The target is a YgjP-like metallopeptidase domain-containing protein from Chloroflexota.

Target sequence: MINKIALLDLIGLTNDESELFNVRHSLKASRLIINSSPQNGLEIVLPRHYDDLWVKNIVVSRRSWIKARIGKHMIERTKIKPCVIHLEAIEFKRLVHYQYGEGQIKVKDTGEKIIVSGDISDDYKVLESLQCWLQDISLRHLVPIVEKASKRHGFSVNKTRVRFLKTIWGSCSINRNISLNRNLLFFPGEIVDYVIHHELTHLKVMDHSETFWRELRKIFPDAQLMRLQLRNLEKIRVPLWAAF

Starting minibinder sequence: MDVRVAYRPIDNGIEAIFLREDNSRVRVIIHGDEDVEITVEDAVDLLEDELEFLIEDGLLPSGVRRYVFERLD

This is the structural model for those sequences.
Amino acid sequence: MINKIALLDLIGLTNDESELFNVRHSLKASRLIINSSPQNGLEIVLPRHYDDLWVKNIVVSRRSWIKARIGKHMIERTKIKPCVIHLEAIEFKRLVHYQYGEGQIKVKDTGEKIIVSGDISDDYKVLESLQCWLQDISLRHLVPIVEKASKRHGFSVNKTRVRFLKTIWGSCSINRNISLNRNLLFFPGEIVDYVIHHELTHLKVMDHSETFWRELRKIFPDAQLMRLQLRNLEKIRVPLWAAF
Amino acid sequence: MDVRVAYRPIDNGIEAIFLREDNSRVRVIIHGDEDVEITVEDAVDLLEDELEFLIEDGLLPSGVRRYVFERLD
Repeated sequence: MINKIALLDLIGLTNDESELFNVRHSLKASRLIINSSPQNGLEIVLPRHYDDLWVKNIVVSRRSWIKARIGKHMIERTKIKPCVIHLEAIEFKRLVHYQYGEGQIKVKDTGEKIIVSGDISDDYKVLESLQCWLQDISLRHLVPIVEKASKRHGFSVNKTRVRFLKTIWGSCSINRNISLNRNLLFFPGEIVDYVIHHELTHLKVMDHSETFWRELRKIFPDAQLMRLQLRNLEKIRVPLWAAF
Repeated sequence: MDVRVAYRPIDNGIEAIFLREDNSRVRVIIHGDEDVEITVEDAVDLLEDELEFLIEDGLLPSGVRRYVFERLD
């Protein structure tokens, strides 16, 4: 099975460039697909059935184009540093100021603005620092919401984590562990509540059957409306600086 | 020495089996969104979290081993 490592040597990417190169296997794809975006970089989607040499030949024939697209995405990412951060779920809005200095990058919330200070010459390190800050504020706000909803409805959660997830807003494991997307705070609070109640309902029903939806509606009657609103907002509410 | 863990997609999620040293099995199922396939990167991240939880809960041994996740099918 071809993976990212098998193709990297054929293209000749730097370590930084390789973070923007991905390989995914799809049971639904009927042919090789190349996707390209600033948030996901360059992605090769392999169909269910393929020949290894055929894939390698395509990648080699396109390697200059692949490198050029990755380079463009790297540049696009350097232009996405926020001027304002708006976390609607918690009514949090701050202007962002960048202060050049020496030493480790620090992100400080003064209550009126966010100050990003230190050796901020490297845009990727600035974005990583902001993403770490977002991770921390999301953990602080999302975990208590899970705990409160869990207590109110009589659920027993083992562990709760907050992390970046590319395509899902939350997950629940058979071992009663819940993960939530760190980017949830960009949405209205009702949508955050919907996602959390959705994952809590998996503690009772581990699939998406009619039983699951019936149980979810008992504790969150507006579930269908919030699901539709999440679908409408998910591609526009999350700023690119937070989406990788 | 790396410990290799196979995982596979299932409807709305992923499934993995962790092997203990005595060859007994710890089965993990993680559900995501019904409309969205979990990416390889998300799957690895979620399985690494679950591994950490299993170790903390005493279901897998702690140590300096490195786990490597491989997608089946």

All structures and outcomes described here are computed predictions, and none has been checked by experiment.

## Candidate 1: I29V, E34K, D42N

Binder I29 pairs its backbone with target I174, E34 forms a salt bridge with target R227, and D42 hydrogen-bonds to the backbone of target K166 and T167. With all three replaced, computed binding goes down sharply, and the starting design remains the baseline. No reliable pose emerges. A lysine near R227 may be repelled, and asparagine may accept backbone hydrogen bonds less well than aspartate, but these effects cannot be separated.

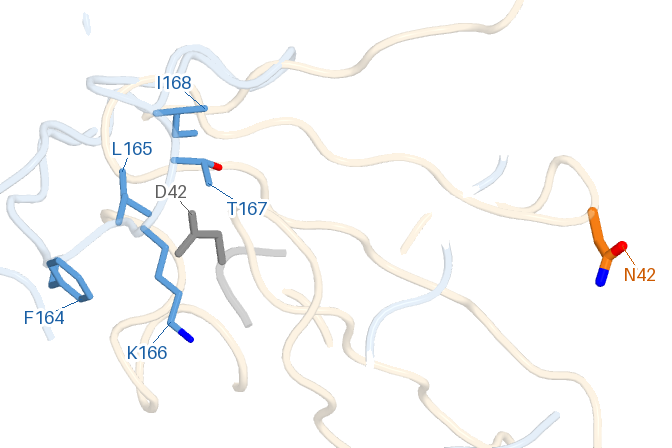
D42N is overlaid on the baseline pose near target K166 and T167, with the old side chain gray, the new one orange and target residues blue. Here and below, any dashes link polar atoms that lie close in one sampled model; some don't hold up in repeat predictions, and the text doesn't count them.

## Candidate 2: I29M, E41L, D49E

Binder I29 rests against target I174, while E41 and D49 form salt bridges with target K166 and R163, respectively. The candidate is predicted to bind far worse and is dropped. Its placement is uncertain, though losing a strand-favoring isoleucine or disturbing either charge pair could contribute.

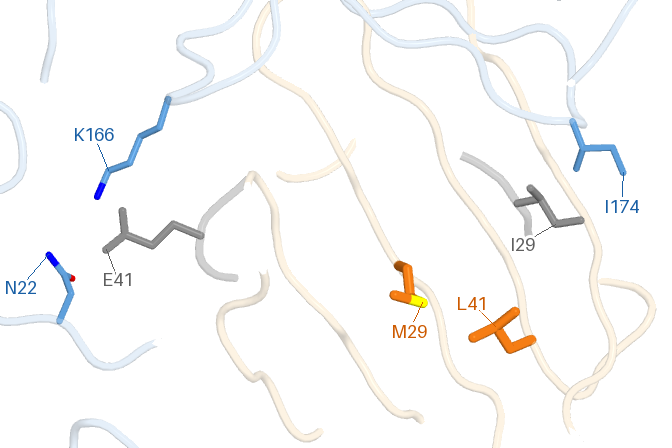
I29M and E41L are overlaid on the baseline pose with target N22, K166 and I174.

## Candidate 3: D33F, E50L

Binder D33 only grazes target I168 and H208, whereas E50, on the helix, hydrogen-bonds to target S173, N175 and N177. Together the substitutions are predicted to diminish binding greatly, so neither is kept. The complex cannot be modelled with confidence. Leucine cannot make the glutamate's hydrogen bonds, a plausible cost, although the bulky phenylalanine may also matter.

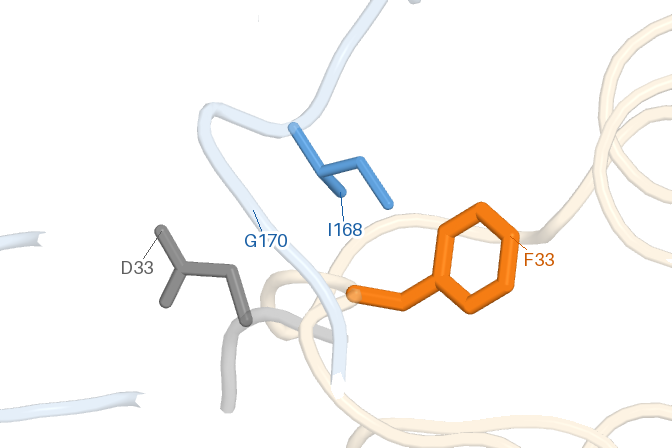
D33F is overlaid on the baseline pose beside target I168 and G170.

## Candidate 4: E37Y, E41D

Binder E37 hydrogen-bonds through its backbone to target T167, and E41 pairs with target K166. Computed binding falls steeply, leaving the baseline unchanged. Without a dependable pose, the cause is open: the shorter aspartate may reach the lysine poorly, or tyrosine may crowd the loop.

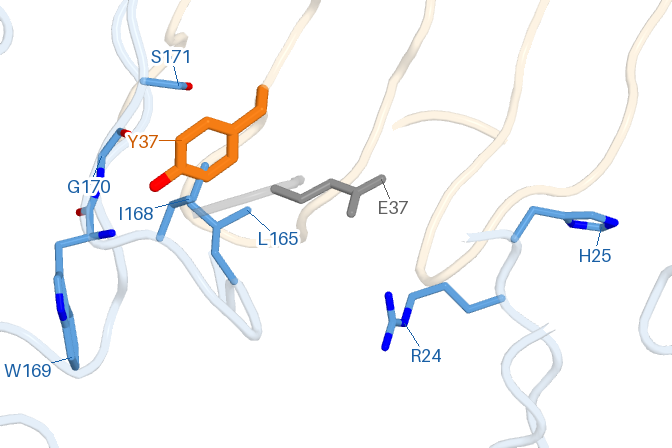
E37Y is overlaid on the baseline pose near target R24, H25, I168 and W169.

## Candidate 5: E50R

Binder E50 sits among the polar side chains of target S173, N175 and N177. With arginine there, the design is predicted to bind much worse and is set aside. No trustworthy pose is found, but this time a single substitution is responsible. The site probably favors an acidic hydrogen-bond acceptor, especially with target K159 and R161 nearby, which would also fit the result with leucine.

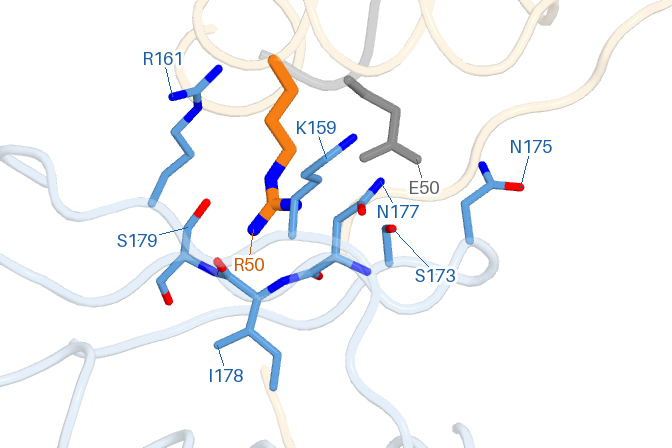
E50R is overlaid on the baseline pose among target K159, R161, S173, N175 and N177.

## Candidate 6: D73L

D73, the binder's C-terminal residue, only brushes target M1. Leucine here is predicted to diminish binding severely and is not retained. The candidate has no well-defined pose, and so slight an original contact does not explain the loss.

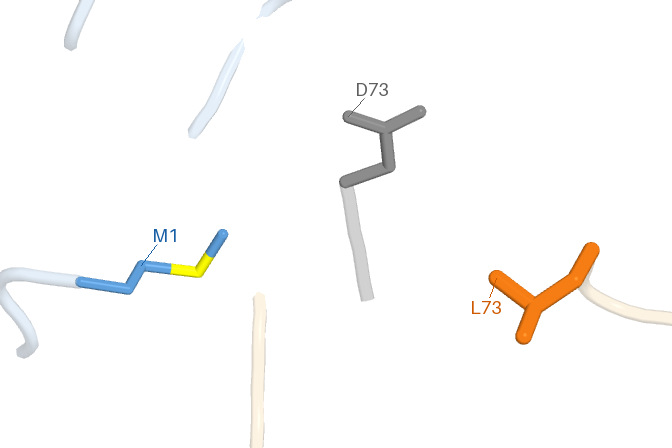
D73L is overlaid on the baseline pose next to target M1.

## Candidate 7: D42S, F53S

Binder D42 engages the target loop from L165 to T167, and F53 lies against target K159, R161 and N177. Computed binding drops a long way, and the baseline stands. The model cannot place this binder reliably. Serine lacks both the charge of aspartate and the broad surface of phenylalanine, so either substitution could be costly.

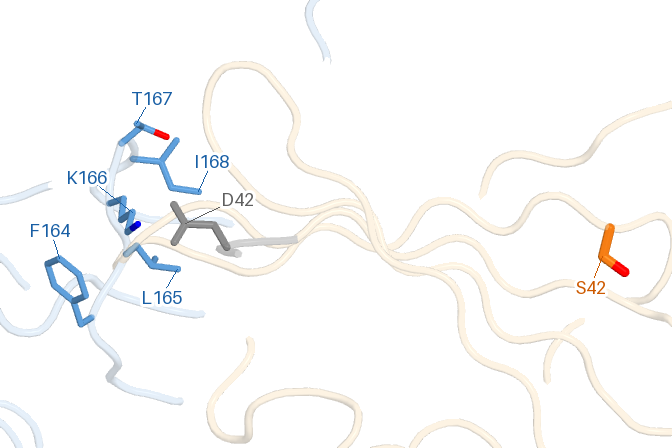
D42S is overlaid on the baseline pose beside target L165, K166 and T167.

## Candidate 8: E34A, L46F

Binder E34 contacts target H208 and R227, while L46 leans on target L165. This pair is predicted to bind worse and is not carried forward.

A34 keeps the H208 contact but loses R227, and F46 spreads across target L165, I168 and S171. Binder D45 gains a backbone hydrogen bond to target R163, yet binder E37 loses its bond to target T167 and binder I38 leaves target I168. The larger ring may displace the binder's loop, although the alanine's share is unknown.

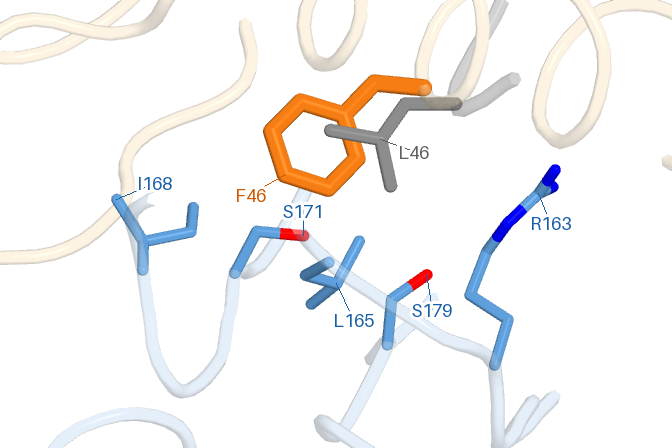
L46F is shown with target L165, I168 and S171.

## Candidate 9: D42L, F53I

Binder D42 bonds to the backbone of target K166 and T167, and F53 covers the side chains of target K159 and R161. The combination is predicted to bind far worse, so it is discarded. No convincing pose results. Leucine cannot supply the aspartate's hydrogen bonds, and isoleucine may be a poor substitute for the flat ring.

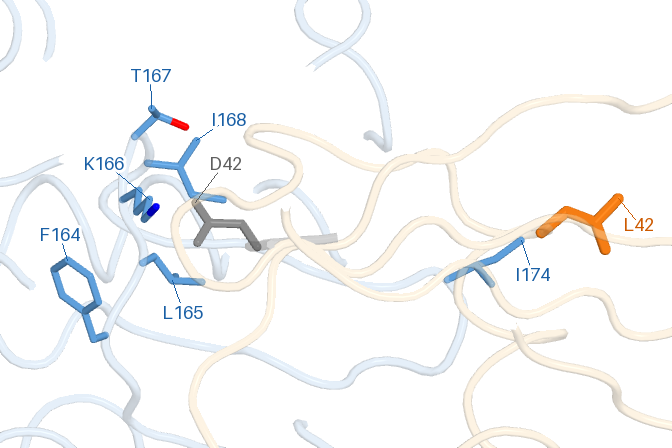
D42L is overlaid on the baseline pose beside target L165, K166, T167 and I168.

## Candidate 10: D45L

Binder D45 lies along target R163 and forms a salt bridge with it. Leucine is predicted to boost binding, and this candidate becomes the baseline.

L45 makes only light contact with target F164, while binder D33 now settles against target W169. The lost salt bridge appears dispensable, perhaps because binder D49 can also pair with R163. Leucine favors helices more than aspartate does and may steady this one, since its own contact hardly explains the gain.

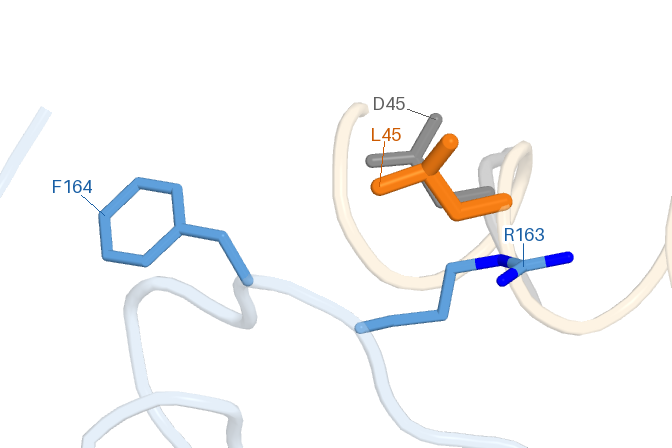
D45L is shown with target R163 and F164.

## Candidate 11: I30V, E41V

Binder I30 rests on target S173, and in the new baseline E41 only skims target N22 and K166. Computed binding goes down heavily, and both substitutions are dropped. The pose is unresolved. Valine may leave a gap at position 30 or weaken the helix at 41.

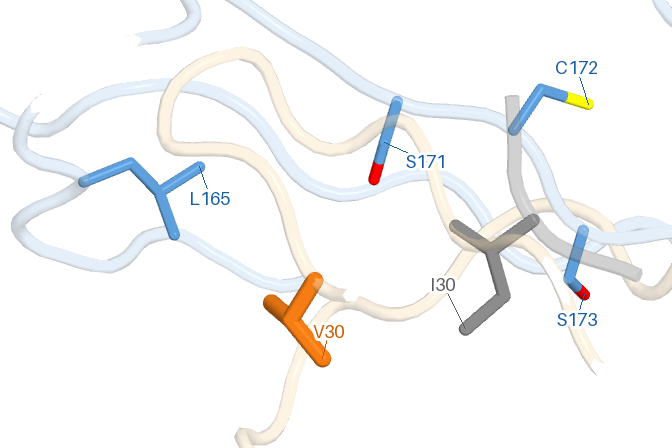
I30V is overlaid on the baseline pose near target S171, C172 and S173.

## Candidate 12: N23G, T39S

Binder N23 has no lasting contact with the target, while T39, just before the helix, touches target R24 and T167. The candidate is predicted to bind better and becomes the baseline, with D45L retained.

G23 still makes no steady contact. S39 loses R24 but stays against T167 and adds a backbone hydrogen bond to it. The smaller side chain may let the loop sit closer, or glycine may ease the binder's fold; neither is tested alone.

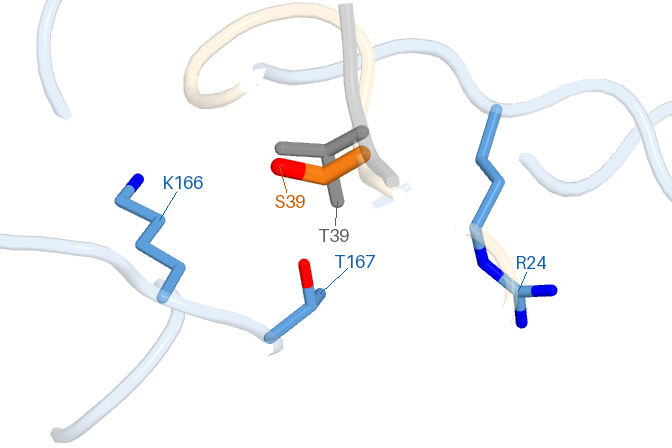
T39S is shown with target R24, K166 and T167.

## Candidate 13: E34P

Binder E34 touches target H208 and pairs with target R227. With proline, computed binding is essentially unchanged, so the baseline stays as it is.

P34 nestles against target H198, H208 and W213. Contact with these aromatic rings plausibly offsets the missing salt bridge, which suggests that position 34 need not be acidic.

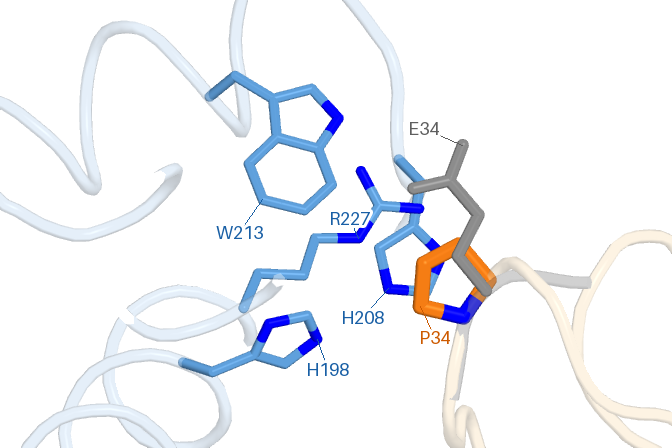
E34P is shown with target H198, H208, W213 and R227.

## Candidate 14: D42Y, R71L

Binder D42 hydrogen-bonds to the target loop at K166 and T167, and R71 lies against target H25 and bonds to its backbone. These substitutions are predicted to diminish binding drastically and are not kept. No pose is credible. Tyrosine may be too large for the aspartate's niche, and leucine cannot reproduce the arginine's hydrogen bond.

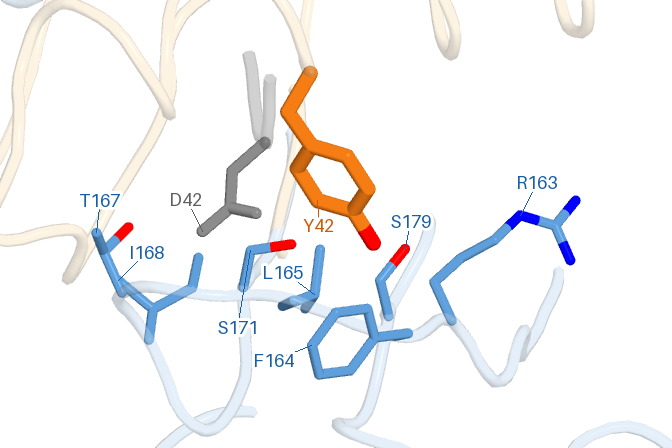
D42Y is overlaid on the baseline pose near target R163, L165, T167 and I168.

## Candidate 15: H31Q, E34P, V40D

Binder H31 pairs its backbone with target C172 and hydrogen-bonds to the backbone of target M206. E34 contacts target H208 and R227, and V40 grazes target V23. Computed binding goes up, and all three substitutions join the baseline.

Q31 keeps the C172 pairing, touches target H202, M206 and D207, and exchanges the M206 hydrogen bond for one to H208. P34 sits against target H198, H208, W213 and R227, while D40 only brushes target V23 and H25. Binder I29 also gains contact with M206, and binder G32 bonds through its backbone to H208. A closer fit around these histidines may explain the gain. Since E34P alone makes little predicted difference, the benefit probably involves H31Q, V40D or the combination.

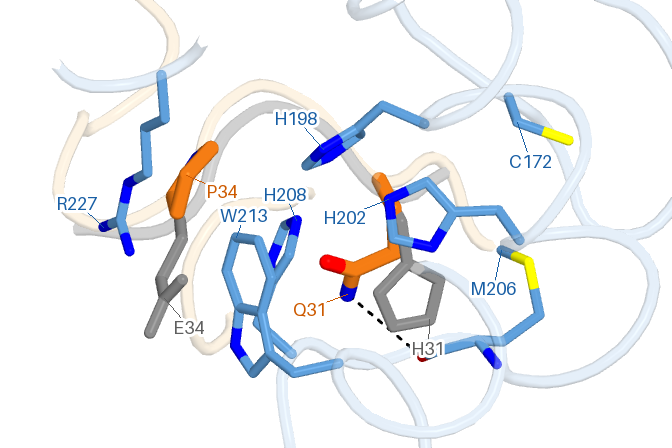
H31Q and E34P are shown with target C172, H198, H202, M206, H208, W213 and R227.

## What the target favors

The best design is candidate 15, which carries N23G, H31Q, E34P, T39S, V40D and D45L. It has a confidently modelled interface and is predicted to bind far better than the starting design.

Final sequence: MDVRVAYRPIDNGIEAIFLREDGSRVRVIIQGDPDVEISDEDAVLLLEDELEFLIEDGLLPSGVRRYVFERLD

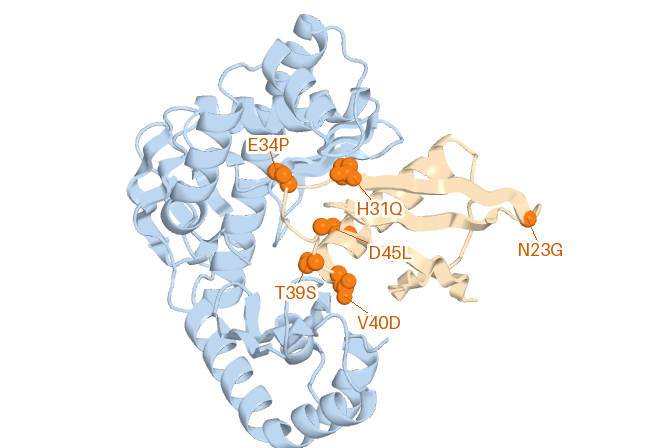
The final complex shows the target in pale blue, the binder in pale orange and the substituted side chains as orange spheres.

The predictions favor a binder strand whose positions 29 and 31 pair with the backbone of target I174 and C172, with isoleucines retained at 29 and 30. Glutamine at 31 and proline at 34 suit the target surface around H202, H208 and W213, and a small serine at 39 fits beside target T167.

On the binder's helix, the clearest preference is for glutamate at 50, facing target S173, N175 and N177. Aspartate at 42, bonded to the target's K166–T167 backbone, also looks valuable, although it is only ever replaced alongside other residues. The same caution applies to E41, L46, D49 and F53. Binder acids at 41, 49, 52 and 56 meet target K166, R163, R161 and K159, respectively, but not every salt bridge is needed: position 45 favors leucine, and 34 tolerates losing its charge.

The predictions argue against arginine at 50 and, for unexplained reasons, leucine at 73. More tentatively, they discourage a hydrophobic residue at 50, replacing D42, shrinking F53 or enlarging L46.